Biochemist: The target is a bacterial nickel-type superoxide dismutase maturation protease, and the binder is an antibody Fv.

Target sequence: MRVTGASMLPTLRAGDEVFVDPRAYRHRLPQPGEIVVAWHPYQSDLKLIKRVATITADGDCFLASDNPAEGSDSRAFGAVPSQRLIGKVTSRRGASG

Starting design: VH: EVQLVESGGGLVQPGGSLRLSCAASGFSISSYWIHWVRQAPGKGLEWVASISSDLGQTYYADSVKGRFTISADTSKNTAYLQMNSLRAEDTAVYYCARRGDSSRYGHGGMAYWGQGTLVTVSS VL: DIQMTQSPSSLSASVGDRVTITCRASQSIFDFLAWYQQKPGKAPKLLIYSASTLQSGVPSRFSGSRSGTDFTLTISSLQPEDFATYYCQQQFTLPPTFGQGTKVEIK

The two are predicted to dock like this:
Amino acid sequence: MRVTGASMLPTLRAGDEVFVDPRAYRHRLPQPGEIVVAWHPYQSDLKLIKRVATITADGDCFLASDNPAEGSDSRAFGAVPSQRLIGKVTSRRGASG
Amino acid sequence: EVQLVESGGGLVQPGGSLRLSCAASGFSISSYWIHWVRQAPGKGLEWVASISSDLGQTYYADSVKGRFTISADTSKNTAYLQMNSLRAEDTAVYYCARRGDSSRYGHGGMAYWGQGTLVTVSS
Amino acid sequence: DIQMTQSPSSLSASVGDRVTITCRASQSIFDFLAWYQQKPGKAPKLLIYSASTLQSGVPSRFSGSRSGTDFTLTISSLQPEDFATYYCQQQFTLPPTFGQGTKVEIK
Repeated sequence: MRVTGASMLPTLRAGDEVFVDPRAYRHRLPQPGEIVVAWHPYQSDLKLIKRVATITADGDCFLASDNPAEGSDSRAFGAVPSQRLIGKVTSRRGASG
Repeated sequence: EVQLVESGGGLVQPGGSLRLSCAASGFSISSYWIHWVRQAPGKGLEWVASISSDLGQTYYADSVKGRFTISADTSKNTAYLQMNSLRAEDTAVYYCARRGDSSRYGHGGMAYWGQGTLVTVSS
Repeated sequence: DIQMTQSPSSLSASVGDRVTITCRASQSIFDFLAWYQQKPGKAPKLLIYSASTLQSGVPSRFSGSRSGTDFTLTISSLQPEDFATYYCQQQFTLPPTFGQGTKVEIK
């Protein structure tokens, strides 16, 4: 999966490739601090890459951008149900050049 | 109609054990977390434990860790709270609860509660 | 753990009064706050979730608001059935902590 946008700066840059484990969350929730890929709760066909800031009291994921200037995360759209998680980001490869 | 019914409360001596049941109807417990919340006489509400039976995840308040075990039997649509090594401070009405139906911004709150079951721990 | 400080612990009011109850979180919980009403011998009843969203079936005289970490439940015109104890609860992170409650009594 290739990163687009600036929301995970400086951790991930546009053009980086990330490797996603789609089975990481079949039988557990993320721990806070893990980076996940999830479906946007209101924009069909849009995938998000965000850091889990916390797990709410009913098991939803409060997602946060690593870039403090970017607010298109759970501050704007609320916590994301675990059923919308696609997987855990396990590694990255920088863009060529 | 969503309903939750607690049972299994009673009088027990310190160090004893009880198992509480939370029978659910109108929804599958595999689709929602089940919470136990207790209230000591004349006191406020205290969260005790939660289970996601779908994910097999359990969570406990520090005050009950190692003594209480939350579990679920999805074939009976029932959650359980096994309470061991009971103490006087565990005396309370125990409620089970479920969140409301919401997937939007914010949490749906605990919209559904049972009637409660009284546990009295006394010599 | 996130502490929820609720005030006042009790208040006396007359039918028709405007009643305001406050709850302060010890850190940011965004809008992850619920308000409950509880009458003696009954389970809590959800009034407000997501800080300001009215639960279905709850009268419109109840409202909730947020300013930073300060949350307010308002009853615009107190009715006889509103004499109860009210609790806030944060649901932002585990453990989901409650305020200590506010008892609303008839004056």

How does the antibody sit?

Structural biologist: The structures and binding effects are all predictions, not measurements, and may be mistaken. Numbering runs sequentially along each chain, without an antibody scheme. Both chains meet at the target's Ala57–Asp58 loop. Heavy-chain Trp33 lies across it, heavy-chain His35 and Arg99 engage Asp58, and light-chain CDR3 surrounds Ala57. To one side, light-chain Phe30, Phe32 and Phe92 gather around target Phe62; to the other, heavy-chain CDR2 meets target His27 to Leu29.

Biochemist: What does heavy-chain R99Y do?

Structural biologist: Predicted affinity is lower. The arginine forms salt bridges with target Asp58 and Asp60, whereas the tyrosine cannot be placed reliably. Losing a positive charge beside these acidic residues is a plausible cause.

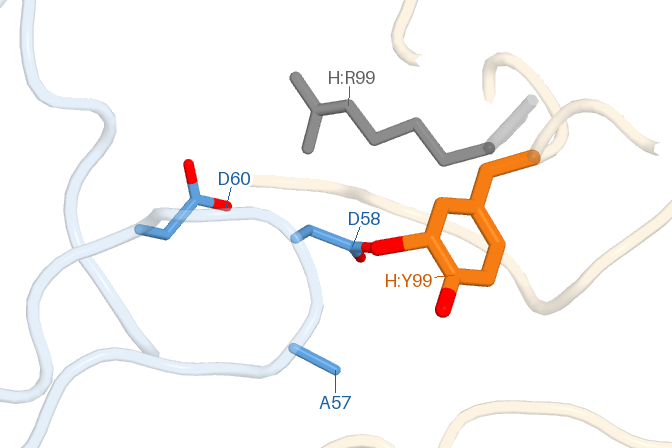
Heavy-chain R99Y, with the old side chain in gray, the new one in orange, and target Ala57, Asp58 and Asp60 in blue. These views use one predicted model apiece and draw its polar contacts as dashes; a bond that most other predictions lack is treated as absent in the text.

Biochemist: And light-chain F30Y?

Structural biologist: It is predicted to be beneficial, and this mutant becomes the parent. Either ring in this CDR1 position rests against target Phe62 and Arg75, while light-chain Gln91 loses its packing against target Ala57. The hydroxyl may suit the polar surroundings of Arg75, but no new contact explains the gain.

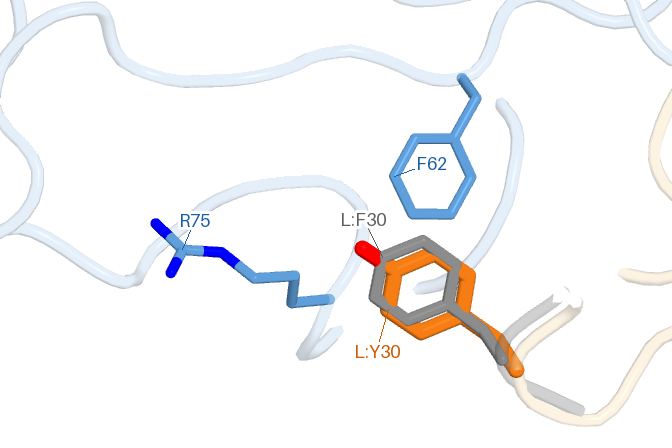
Light-chain F30Y beside target Phe62 and Arg75.

Biochemist: What about light-chain Q91R, in CDR3?

Structural biologist: Predicted affinity is much higher, so the change is carried forward. Arginine keeps the glutamine's backbone-to-backbone hydrogen bond with target Ala57, packs against that residue and adds a salt bridge to target Asp58. The charge pairing probably drives the gain. Elsewhere, heavy-chain Leu55 gains contact with target His27, and heavy-chain His107 loses its packing against Asp58.

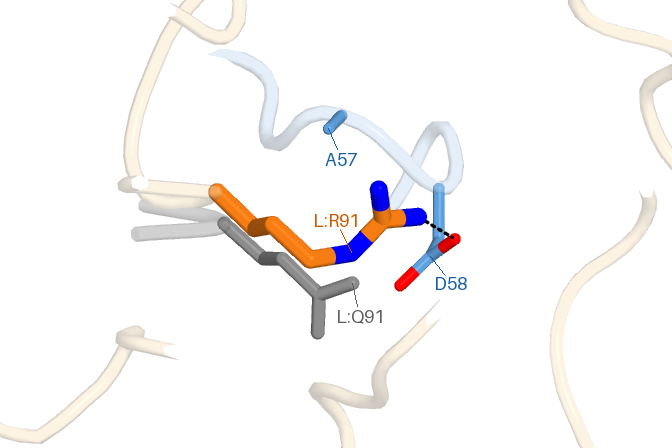
Light-chain Q91R with target Ala57 and Asp58.

Biochemist: How does light-chain P96I fare in the same loop?

Structural biologist: It is predicted to destabilize the complex greatly. Both residues sit against target Ala57, so the contacts don't account for it. Proline restricts the backbone and may hold CDR3 in a shape that fits the target.

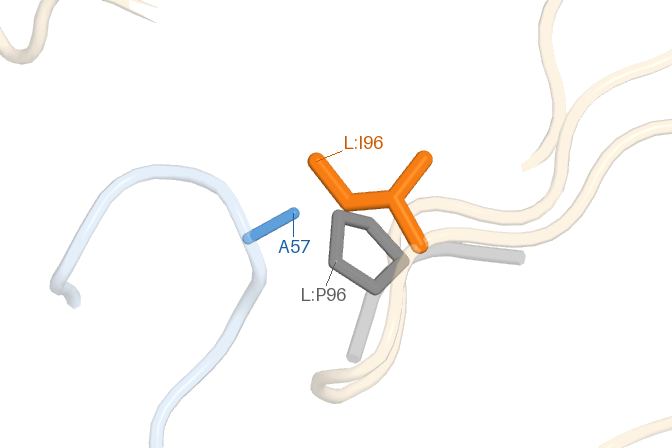
Light-chain P96I next to target Ala57.

Biochemist: What happens with heavy-chain L55D?

Structural biologist: That change is predicted to be deleterious. The CDR2 leucine lies against target His27 and Leu29, while aspartate only grazes them and Arg28. It probably gives up nonpolar packing, and it gains no salt bridge with that arginine in return.

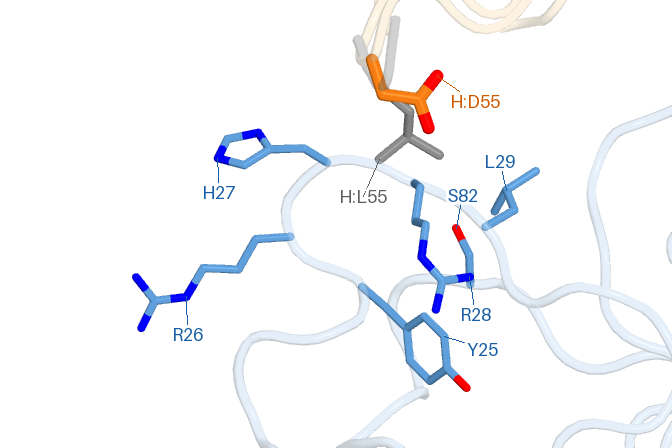
Heavy-chain L55D with target residues including His27, Arg28 and Leu29.

Biochemist: And threonine at heavy-chain 99, R99T?

Structural biologist: The mutant has lower predicted affinity. In this parent, the arginine packs against target Asp58 without its earlier salt bridges, and the shorter threonine hardly reaches it. Taken with the tyrosine result, this suggests a preference for a long, positive side chain near the acidic loop.

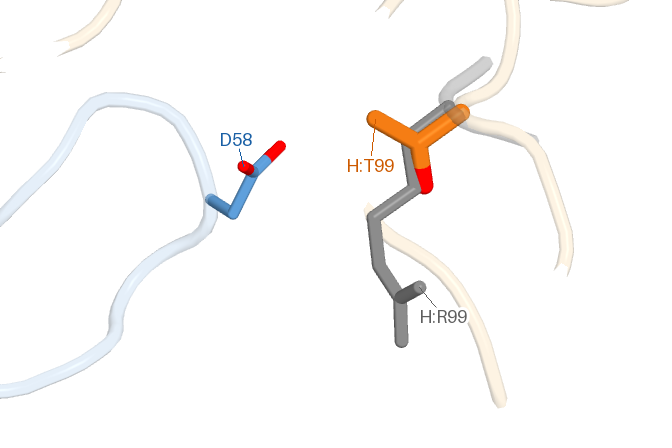
Heavy-chain R99T beside target Asp58.

Biochemist: What does light-chain L94A do?

Structural biologist: It is predicted to be strongly deleterious. The leucine only brushes target Ile55, Thr56 and Ala57, and the alanine's position is uncertain. Such light contact doesn't explain so large an effect; perhaps the leucine's bulk supports the surrounding loops.

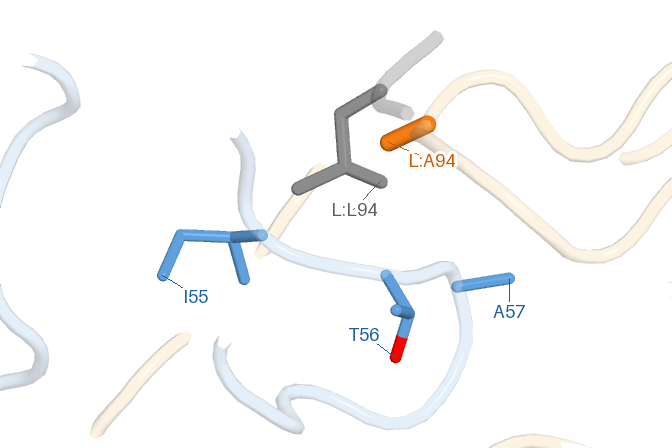
Light-chain L94A near target Ile55, Thr56 and Ala57.

Biochemist: How about heavy-chain W33H, in CDR1?

Structural biologist: It is predicted to destabilize the complex. Tryptophan spans target Leu29, Ala57, Asp58 and Gly59, whereas histidine packs only against Asp58 and hydrogen-bonds to its backbone. Heavy-chain His35 gains a hydrogen bond to the target Ala57 backbone, and heavy-chain Gln57 loses its packing against target Arg28. The new polar contacts apparently cannot replace the broad indole surface.

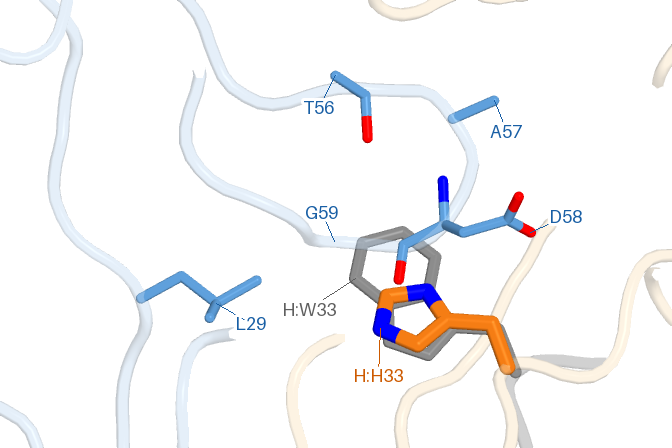
Heavy-chain W33H with target Leu29 and the stretch from Thr56 to Gly59.

Biochemist: What is the effect of light-chain R91K?

Structural biologist: Predicted affinity is lower than the parent's. Lysine retains the backbone hydrogen bond and packing with target Ala57, as well as the salt bridge to target Asp58. The contacts thus leave the difference unexplained, though arginine's flat guanidinium group may meet the carboxylate with better geometry.

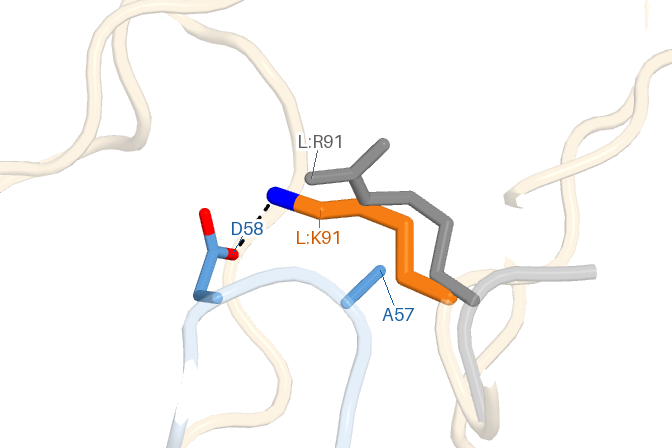
Light-chain R91K beside target Ala57 and Asp58.

Biochemist: And heavy-chain S103R, in CDR3?

Structural biologist: This is predicted to stabilize the complex, and it joins the parent. Serine has no persistent contact with the target, and arginine just skims target Tyr42. Heavy-chain Gln57 also gains a hydrogen bond to the backbone of target Leu29. With so little direct contact, the benefit may come from a shift in the loop or the overall pose.

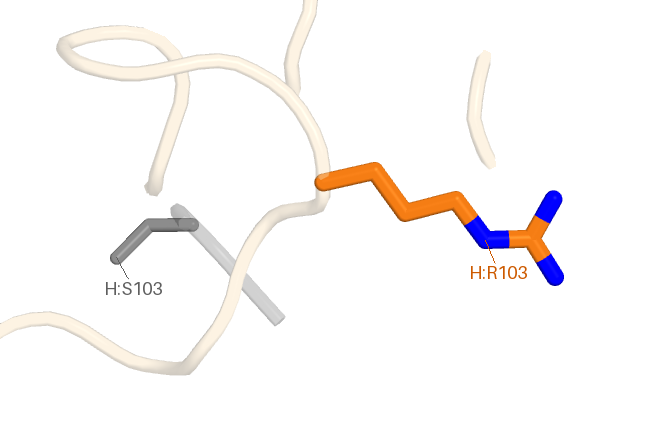
Heavy-chain S103R, with the old binder superimposed on the new pose and no target residue near enough to draw.

Biochemist: What if the glutamine is restored, with light-chain R91Q?

Structural biologist: Predicted affinity is far lower. The backbone hydrogen bond to target Ala57 survives, but the packing there and the salt bridge to target Asp58 disappear, which supports a central role for the arginine side chain. Other contacts shift too: heavy-chain Tyr105, for example, trades target Pro41 and Pro81 for Phe77 and Gly78.

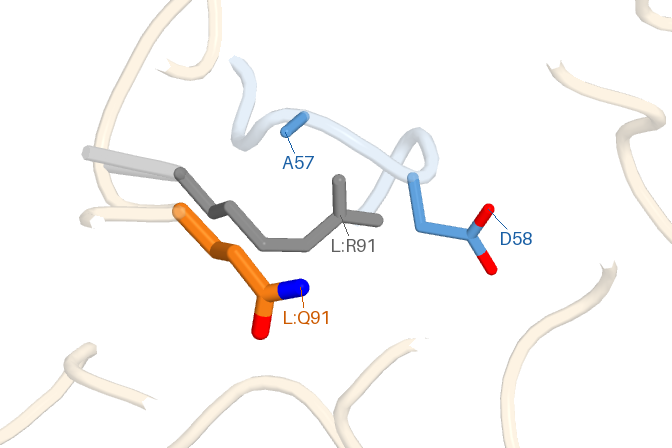
Light-chain R91Q with target Ala57 and Asp58.

Biochemist: How does heavy-chain W33M compare with the parent?

Structural biologist: It is predicted to be deleterious. Methionine keeps the packing against target Asp58, but loses the hydrogen bond that tryptophan now makes to its backbone, along with contact to target Leu29, Ala57 and Gly59. Hydrogen bonds from heavy-chain His35 to target Asp58 and from heavy-chain Gly106 to target Asp60 also go, although heavy-chain CDR2 gains some packing. As with histidine, a smaller side chain seems unable to cover this surface.

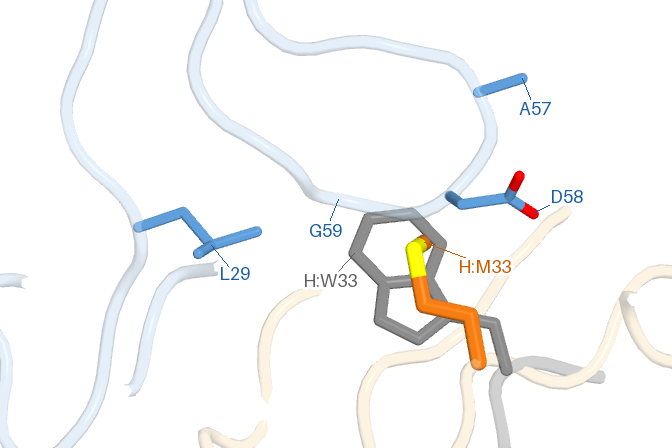
Heavy-chain W33M with target Leu29, Ala57, Asp58 and Gly59.

Biochemist: And light-chain L94M?

Structural biologist: The change is predicted to be neutral, so leucine stays. Methionine settles against target Ala57, which leucine only brushes. Meanwhile, heavy-chain Trp33 loses its packing there, and heavy-chain Gln57 gains some against target Leu29. Set beside alanine, this suggests that nonpolar bulk matters more here than exact shape.

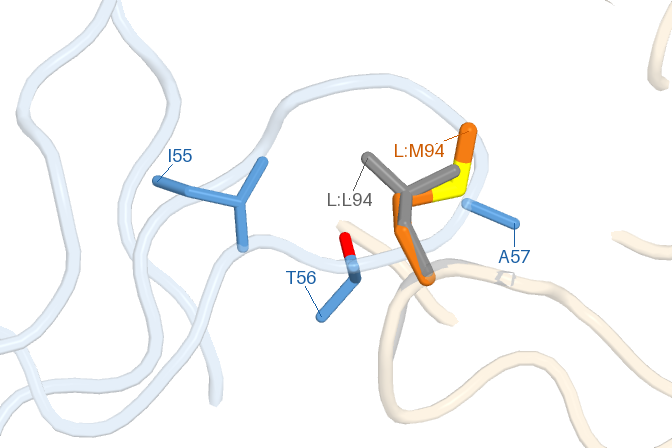
Light-chain L94M near target Ile55, Thr56 and Ala57.

Biochemist: What about heavy-chain Y59E, in CDR2?

Structural biologist: Predicted affinity is lower. Tyrosine makes glancing contact with target Leu29, and glutamate makes no lasting contact. Heavy-chain Trp33 and Gln57 shift their packing just as in the neutral methionine mutant, so those shifts alone are unlikely to be the cause.

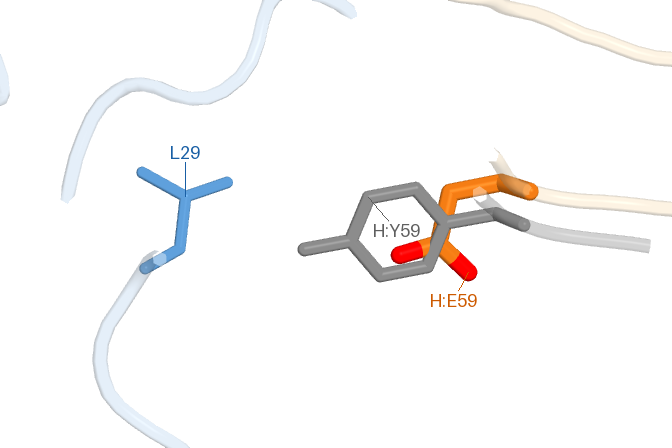
Heavy-chain Y59E near target Leu29.

Biochemist: And the opposite charge, heavy-chain Y59R?

Structural biologist: That is also predicted to destabilize the complex. Arginine, like tyrosine, only grazes target Leu29. Heavy-chain Trp33 again loses target Ala57, and heavy-chain Gln57 packs against Leu29 while moving its hydrogen bond to the target His27 backbone. Since neither charge helps, the aromatic ring may be supporting its neighbors.

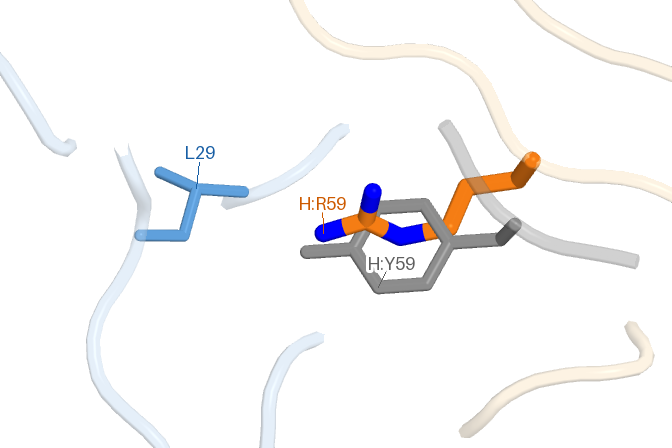
Heavy-chain Y59R near target Leu29.

Biochemist: What does light-chain R91K do now that the parent carries heavy-chain Arg103?

Structural biologist: Predicted affinity is again lower. Lysine still reproduces arginine's contacts with target Ala57 and Asp58. Among the shifts elsewhere, heavy-chain Tyr105 loses its packing against target Pro41 and Tyr42, while the heavy-chain Arg103 backbone gains a hydrogen bond to Tyr42. In both backgrounds, charge alone seems insufficient.

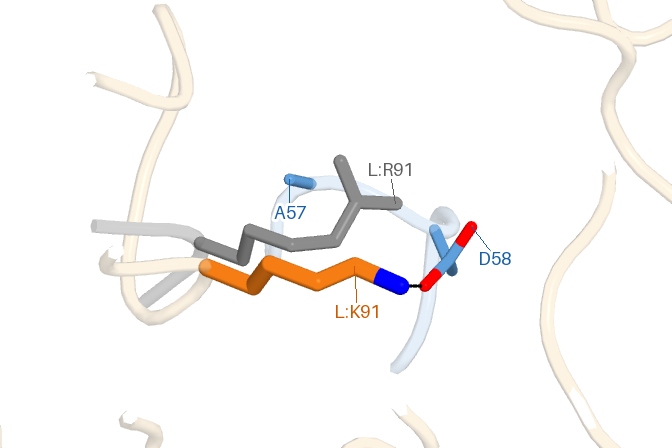
Light-chain R91K with target Ala57 and Asp58.

Biochemist: Which design comes out best overall?

Structural biologist: The one with light-chain F30Y/Q91R and heavy-chain S103R. Its predicted affinity is much higher than the starting design's, and its interface is modelled with confidence.

Final design: VH: EVQLVESGGGLVQPGGSLRLSCAASGFSISSYWIHWVRQAPGKGLEWVASISSDLGQTYYADSVKGRFTISADTSKNTAYLQMNSLRAEDTAVYYCARRGDSRRYGHGGMAYWGQGTLVTVSS VL: DIQMTQSPSSLSASVGDRVTITCRASQSIYDFLAWYQQKPGKAPKLLIYSASTLQSGVPSRFSGSRSGTDFTLTISSLQPEDFATYYCQQRFTLPPTFGQGTKVEIK

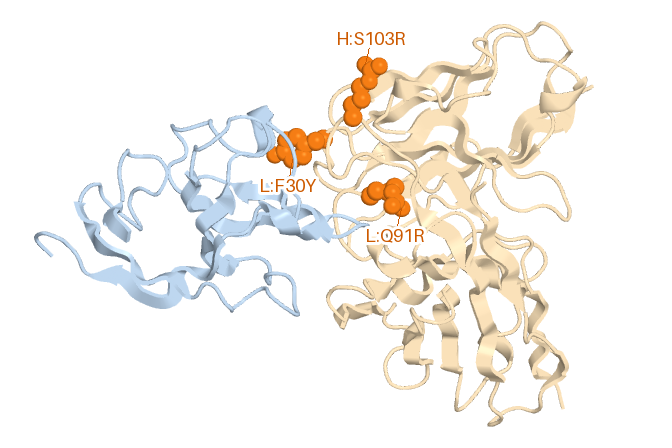
The final complex, with the target in pale blue, the binder in pale orange and the side chains that differ from the start as orange spheres.

Biochemist: So what does this target want from a binder?

Structural biologist: The predictions favor a close fit around its Ala57–Asp58 loop: arginine at light-chain 91 to pair with Asp58, another arginine at heavy-chain 99, and a broad tryptophan at heavy-chain 33. Around that core, they favor proline at light-chain 96, leucine or methionine at light-chain 94, and heavy-chain Leu55 and Tyr59 near target Leu29. Light-chain Tyr30, beside target Phe62 and Arg75, and heavy-chain Arg103 are also preferred, for less evident reasons.

They argue against shrinking heavy-chain Trp33 or light-chain Leu94, swapping the proline for isoleucine, putting aspartate at heavy-chain 55 or either charge at heavy-chain 59, and treating lysine as a substitute for light-chain Arg91.